# Nanobody substitutions at the surface of a PAS domain-containing protein

The target is a PAS domain-containing protein from Alphaproteobacteria.

Target sequence: MDLPLPLIPHLVVIDVVGSPMDFRCRFWGTWHVQFHGYDQTNKLVSELDPPPYSELLSQQYKHTIKMREPQLFVQRIPVKRDLWAITELSRFPLSNDGETVTNILSVELPFGDTSEVHEYFSGPD

Starting nanobody, numbered sequentially along the chain: EVQLVESGGGLVQPGGSLRLSCAASGFTISNYRMAWFRQAPGKEREFVAESINRDLDNYGASVVGRFTMSRDDSKNTVYLQMNSLRAEDTAVYYCAAIPSSSRSDDYDYWGQGTLVTVSS

Computed backbone of the complex, before any changes:
């Protein structure tokens, strides 16, 4: 897949792993490091903070695997009372054999102001 | 008795907007994925949008950026805001529901549909 250079920082690749099904972050583009405030490479989606975000991602990955076609999501991340960060995600299921989805490639783009999100993704000290 | 009742369809000019509503009774939408499909004459039924829960929507490529789905759990109703309408959006629009726990793509409940006509 040839991506425009401006989109590569917005790229995430996950591996489908485990039984029960889980997802391991294989590649985190630099925009995601800036957006989240840390690098999630090699971490499991089930271990991401906060737990509602982990569930939000898991729902999208499982849906993408079920549909076996590119999926377009709009997600709302509650950053404060009455304030949401809104992002659009294109998720592409990948298979080595045409039968089993082994990876999901995603591109995430923000809508509007997302400057407030870092506290939402911070774990407790 | 489970029912899905669509409303808000009508005749609109290209570039115009419509808002469709789907009122559900006999179940609580908070535990369901709620979706819109459409079918133009002589064509297969096409996925339009799905509200997976209050924080996550999914859209067909032909409508993303123009259509917005929303839900109001307190009124047991989902909406489809359709902007920048085009002639190819002309179809009967159907509301559908499937439990959030279901692994099937065969939606359990369907409305009777509401006609949207985009014509000058």
């Amino acid at each position: 897949m040839d991506l425009p250079l401006p989109l590569i920082p917005h790229l995430v690749v996950i591996d489908v792993v485990g039984s029960p099904m889980d997802f391991r972050c294989r590649f985190w583009g630099t925009w995601h490091v800036q957006f989240h405030g840390y690098d999630q490479t090699n971490k499991l989606v089930s271990e991401l903070d906060p737990p509602p975000y982990s569930e939000l991602l898991s729902q999208q990955y499982k849906h993408t695997i079920k549909m076996r076609e590119p999926q377009l999501f709009v997600q709302r991340i509650p950053v404060k009372r009455d304030l949401w960060a809104i992002t659009e995600l294109s998720r592409f299921p990948l298979s080595n054999d045409g039968e089993t989805v082994t990876n999901i490639l995603s591109v995430e783009l923000p809508f509007g102001d997302t400057s407030e999100v870092h506290e939402y993704f911070s774990g407790p000290d | 008795e489970v029912q899905l009742v669509e409303s808000g369809g009508g005749l609109v000019q290209p570039g115009g907007s419509l808002r469709l509503s789907c009122a559900a009774s006999g179940f609580t939408i908070s535990n369901y994925r709620m979706a819109w499909f459409r079918q133009a004459p002589g064509k297969e039924r096409e996925f339009v949008a799905e509200s997976i829960n209050r924080d996550l929507d999914n859209y067909g490529a032909s409508v993303v950026g123009r259509f917005t789905m929303s839900r109001d759990d307190s009124k047991n109703t989902v909406y489809l805001q359709m902007n920048s309408l085009r002639a190819e959006d002309t179809a009967v629009y159907y509301c559908a529901a499937i439990p959030s726990s279901s692994r099937s793509d065969d939606y359990d409940y369907w409305g009777q549909g509401t006609l949207v006509t985009v014509s000058s």

All structures and effects described here are computed, and none has been confirmed by experiment.

## CDR2 and the adjoining helix and strand

The first mutant carries I52F in the binder's CDR2, where isoleucine rests against target F73. Predicted engagement of the target intensifies greatly, and this mutant becomes the incumbent, the best design so far and the basis for further substitutions. F52 keeps the contact with F73 and also reaches Q59 and H63 on the target's helix, while binder L56 gains contact with Q59. The larger ring probably fills space between helix and strand that isoleucine leaves open.

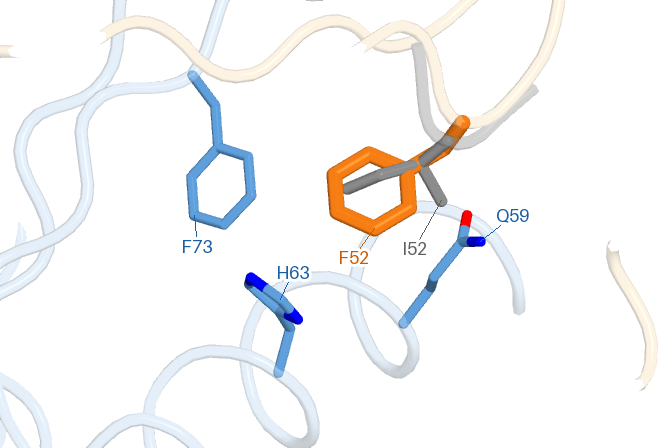
I52F beside target Q59, H63 and F73, with the old side chain gray, the new one orange and target residues blue. These views use one predicted model apiece and draw its polar contacts as dashes; the text counts only contacts that most of the models share.

D57T replaces a binder aspartate that forms a backbone hydrogen bond with target V74 and a salt bridge with target R76. The mutant's predicted binding underperforms the incumbent's. Threonine preserves the backbone bond but loses the salt bridge, and binder R54 now lies near R76. Unbalanced positive charge is a plausible cost in this setting.

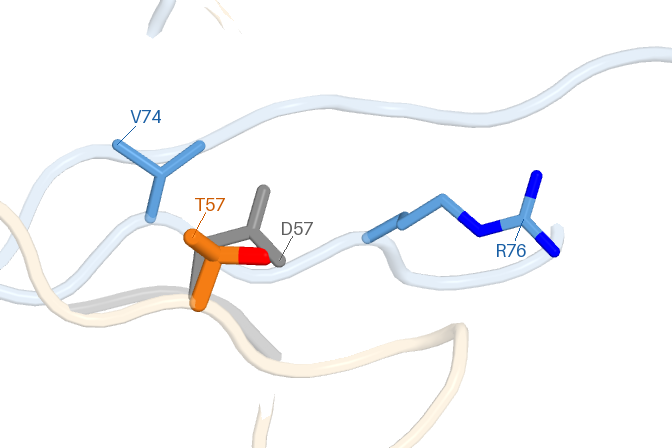
D57T with target V74 and R76.

L56F enlarges the binder leucine that nestles among target L56, Q59, Q60, F73 and Q75. The change severely hurts predicted binding. The nanobody adopts a different pose, with F56 against target P52, Y53, L56 and I77, which suggests that the original niche cannot accommodate a ring.

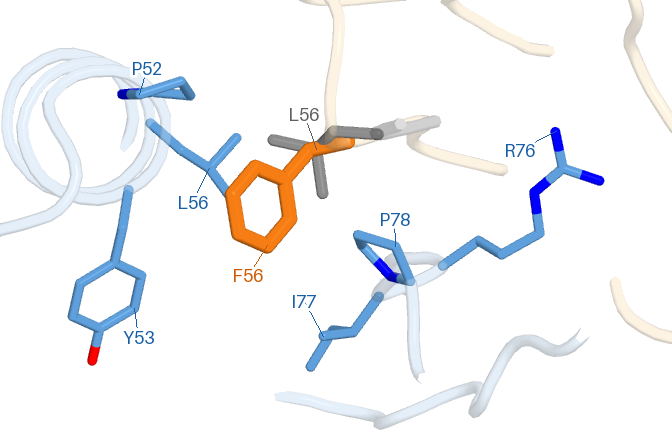
L56F with target P52, Y53, L56 and I77, the old binder laid onto the new pose.

N53T removes the binder asparagine that hydrogen-bonds to target Q59. In the model, the substitution appears to compromise binding. Threonine only grazes Q59, perhaps because its shorter side chain cannot make the bond that this pose offers.

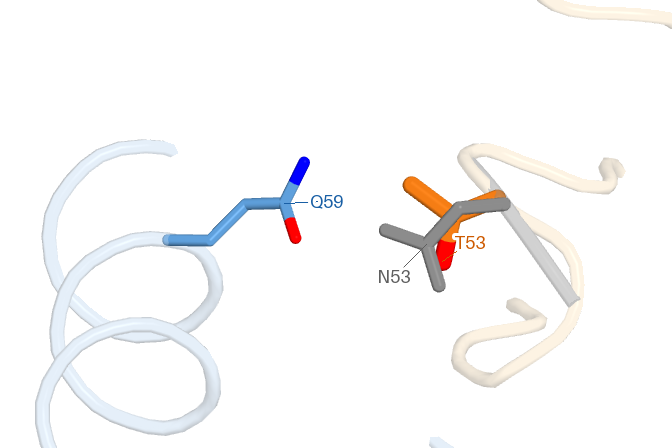
N53T with target Q59.

The next mutant combines R54E, L56T and D57T. In the incumbent, R54 brushes target R76, L56 occupies its niche, and D57 pairs with target V74 and R76. In terms of predicted binding, the combination is a large step backward. E54 has no stable partner, T56 retains only target F73 and Q75, and T57 keeps only the backbone bond. The pose shifts, bringing binder R33, F47 and F52 into new contacts with the helix but breaking the links from binder N53 to target Q59 and from binder D105 to target K66. Poorer filling of the niche may add to the cost already seen for D57T.

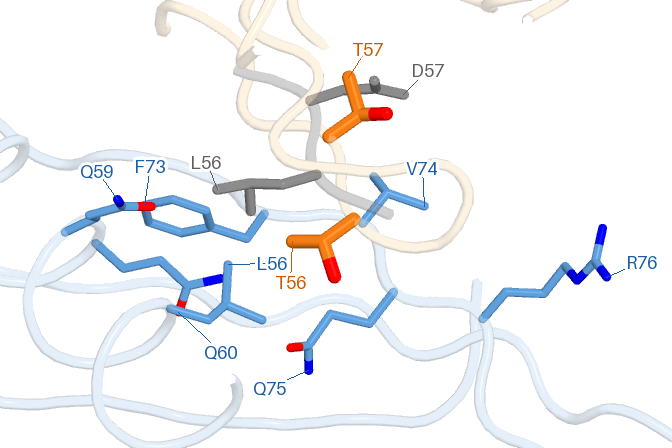
L56T and D57T with target L56, Q59, Q60 and F73 through R76.

R54H, L56V and N58L alter the binder's light contact with target R76, the leucine in the niche, and an asparagine that lies against target F73 and hydrogen-bonds to the backbone of target L72. Predicted engagement wanes sharply. No reliable pose emerges, so the loss cannot be traced to a particular substitution or contact.

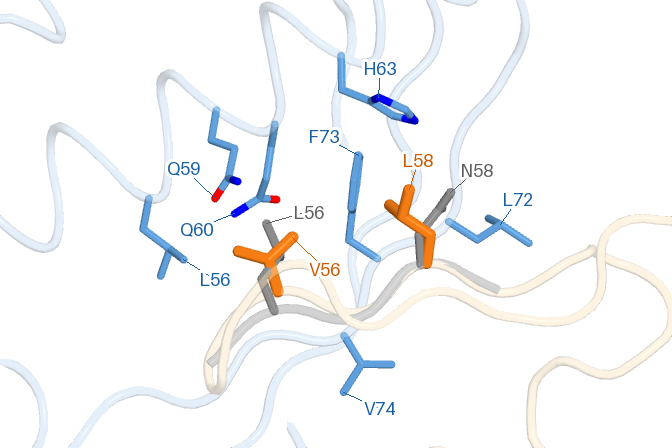
L56V and N58L laid onto the earlier pose, with target L56, Q59, Q60, H63, L72 and F73.

## CDR2 and the CDR3 contacts at target K66

F52L and L56V shrink the binder side chains that flank target F73, while the accompanying R103Y replaces a CDR3 arginine whose backbone hydrogen-bonds to target K66. This mutant's predicted binding falls far short of the incumbent's. Its placement on the target is uncertain. Reduced hydrophobic bulk is a possible cause, although R103Y may also contribute.

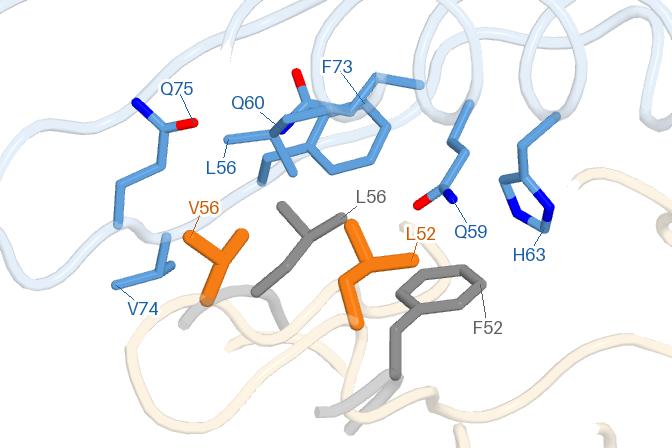
L56V and F52L with target L56, Q59, Q60, H63, F73 and Q75.

D105T removes the CDR3 aspartate that forms a salt bridge with target K66. The change is roughly neutral for predicted binding, and the incumbent stays. Threonine rests against the lysine instead, so either the charge pair contributes little or the new packing makes up for it.

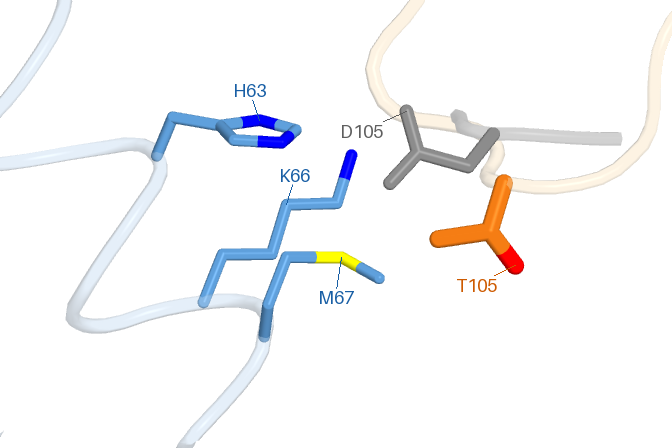
D105T with target H63, K66 and M67.

D55P, L56P and D57T rewrite a stretch of CDR2 in which D55 bonds to the backbone of target R76, L56 fills the niche, and D57 pairs with target V74 and R76. Together they appear to compromise modelled binding severely. The model finds no dependable pose. Proline lacks an amide hydrogen and restricts the backbone, so two in succession could disrupt pairing with the target's strand.

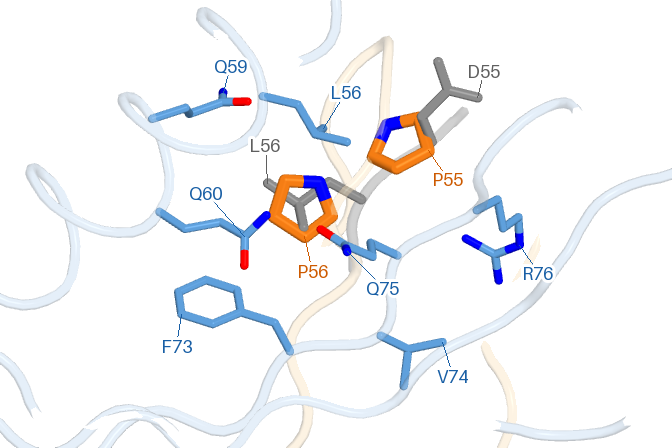
L56P and D55P laid onto the earlier pose, with target L56, Q59, Q60 and F73 through R76.

R103S shortens the binder residue whose backbone bonds to target K66. For predicted binding, it is neither a clear gain nor a clear loss, and it is not adopted here. Serine makes the same backbone bond, suggesting that the arginine side chain is dispensable.

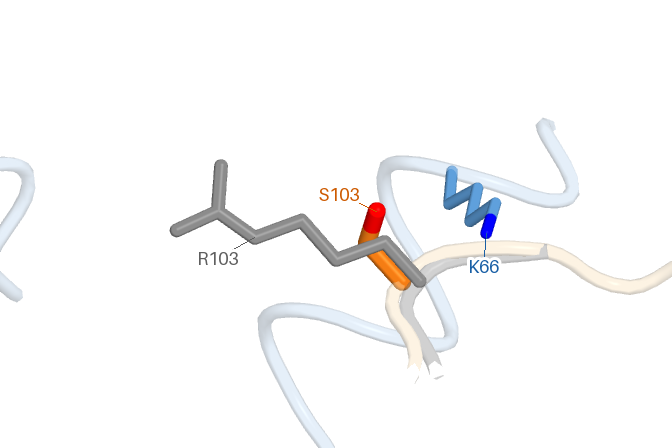
R103S with target K66.

F52K, D55S and L56H replace the binder's ring on target Q59, H63 and F73, its backbone partner for target R76, and its leucine in the niche. Predicted engagement drops steeply. No trustworthy pose remains. Burying lysine and histidine where hydrophobic side chains sat is likely to be costly, though neither is tested alone.

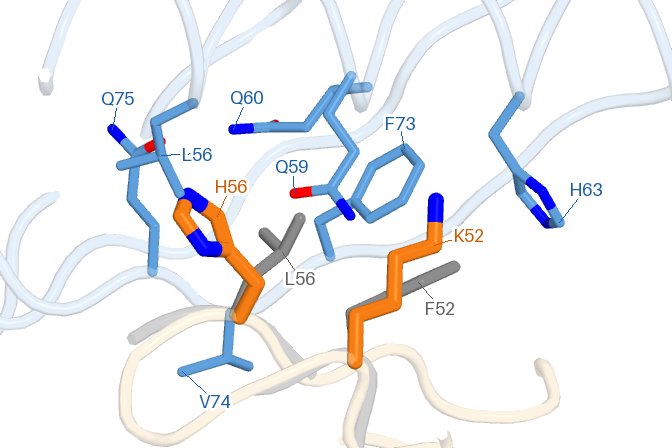
L56H and F52K laid onto the earlier pose, with target L56, Q59, Q60, H63, F73 and Q75.

R54Y exchanges the binder arginine that makes only glancing contact with target R76. The mutant's predicted binding underperforms the incumbent's by a wide margin. The model cannot settle on a pose, and the arginine's sparse contact does not explain so large an effect.

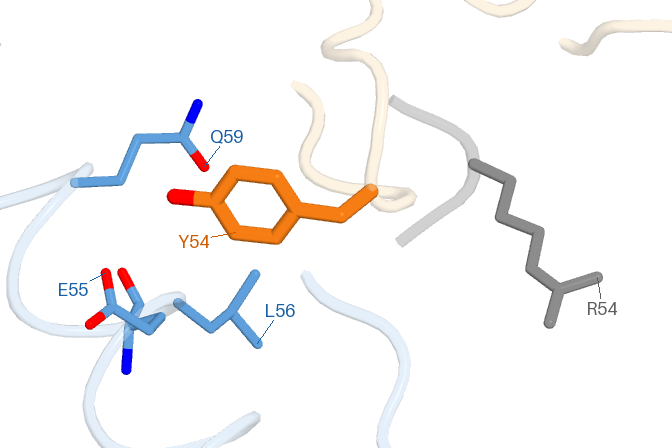
R54Y laid onto the earlier pose, with target E55, L56 and Q59.

L56S, D57T and D105F remove the binder's niche-filling leucine and its salt bridges to target R76 and K66. The combination badly hurts predicted binding. The pose is again unresolved. A small polar serine would probably leave the niche underfilled, but its share of the loss is unknown.

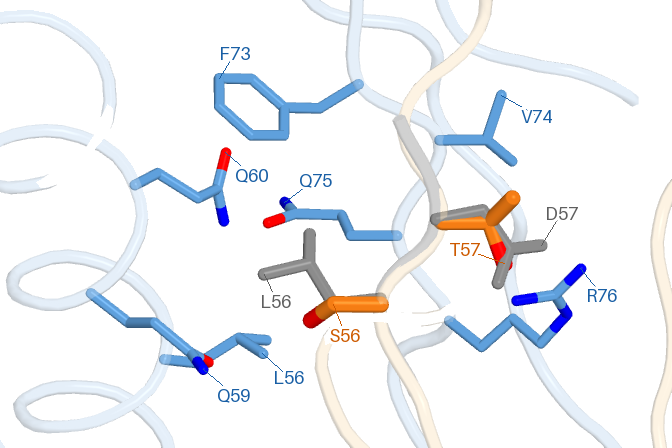
L56S and D57T laid onto the earlier pose, with target L56, Q59, Q60 and F73 through R76.

## Binder positions 57 and 58 along the target's strand

Another mutant joins D57T, N58V and R103S. In the incumbent, D57 pairs with target V74 and R76, N58 bonds to target L72 and lies on F73, and R103 bonds to target K66. By the prediction, the combination appears to boost binding greatly, and all three substitutions pass into the new incumbent.

V58 packs against target H63 and F73, T57 keeps the backbone bond to V74, and S103 has no lasting contact. The pose shifts so that binder framework residue F47 meets target H63 and M67, while R33 in CDR1 moves away from the like charge of target K66 and settles on Q59. Binder F52 loses H63, and N53 loses its bond to Q59. Since D57T alone is unfavorable and R103S alone is neutral, hydrophobic packing by valine is an attractive explanation. N58V is never tested alone, however, and the gain may depend on the combination.

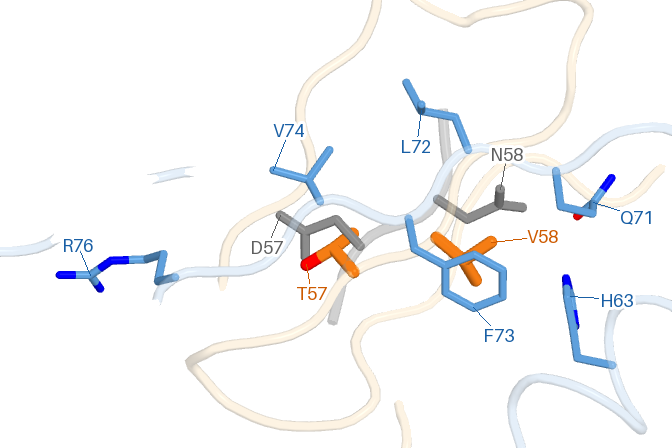
N58V and D57T with target H63, L72, F73, V74 and R76.

T57M lengthens the binder residue whose backbone pairs with target V74. In terms of predicted binding, it is about level with the incumbent, which keeps T57. The backbone bond persists and binder F52 regains target H63. In this pose, position 57 seems to act mainly through its main chain.

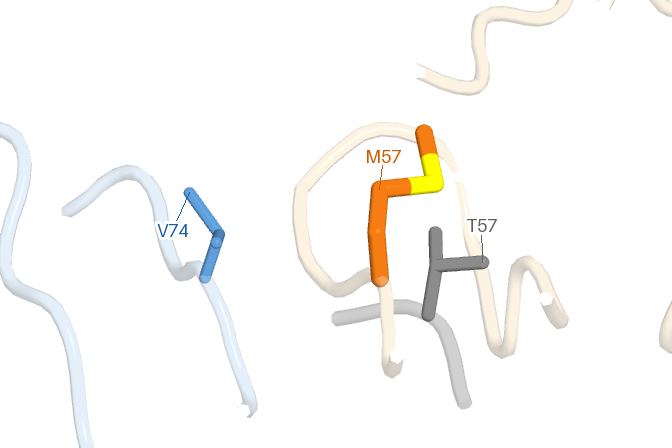
T57M with target V74.

## The complex and the target's preferences

The best design carries I52F, D57T, N58V and R103S. It is predicted to bind far better than the starting nanobody, with a confidently modelled interface.

Final sequence: EVQLVESGGGLVQPGGSLRLSCAASGFTISNYRMAWFRQAPGKEREFVAESFNRDLTVYGASVVGRFTMSRDDSKNTVYLQMNSLRAEDTAVYYCAAIPSSSSSDDYDYWGQGTLVTVSS

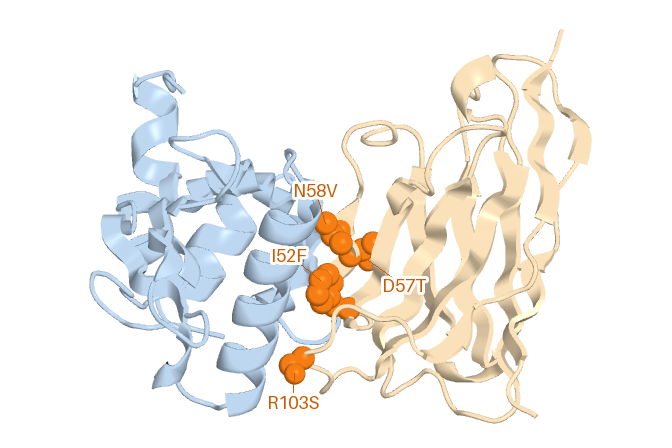
The final complex, with the target pale blue, the binder pale orange and the side chains that differ from the start as orange spheres.

The predictions favor hydrophobic coverage of target F73 and the neighboring helix: an aromatic ring at binder position 52, leucine at 56 and, in the combination tested, valine at 58. Binder F47 extends this surface to target H63 and M67, while binder Y59 and V64 cover target V74 and L72. Backbone hydrogen bonds from binder positions 55, 57 and 59 to target R76, V74 and L72 align CDR2 with the strand.

Salt bridges appear less essential. Binder positions 103 and 105 each tolerate a small polar residue, and position 57 accepts threonine or methionine in the final pose, although losing its aspartate is costly in the earlier one. The predictions disfavor phenylalanine at 56, tyrosine at 54 and, in the earlier pose, threonine at 53. They also caution against prolines in the pairing segment and smaller or polar residues at 52 and 56, though that evidence comes only from combined substitutions.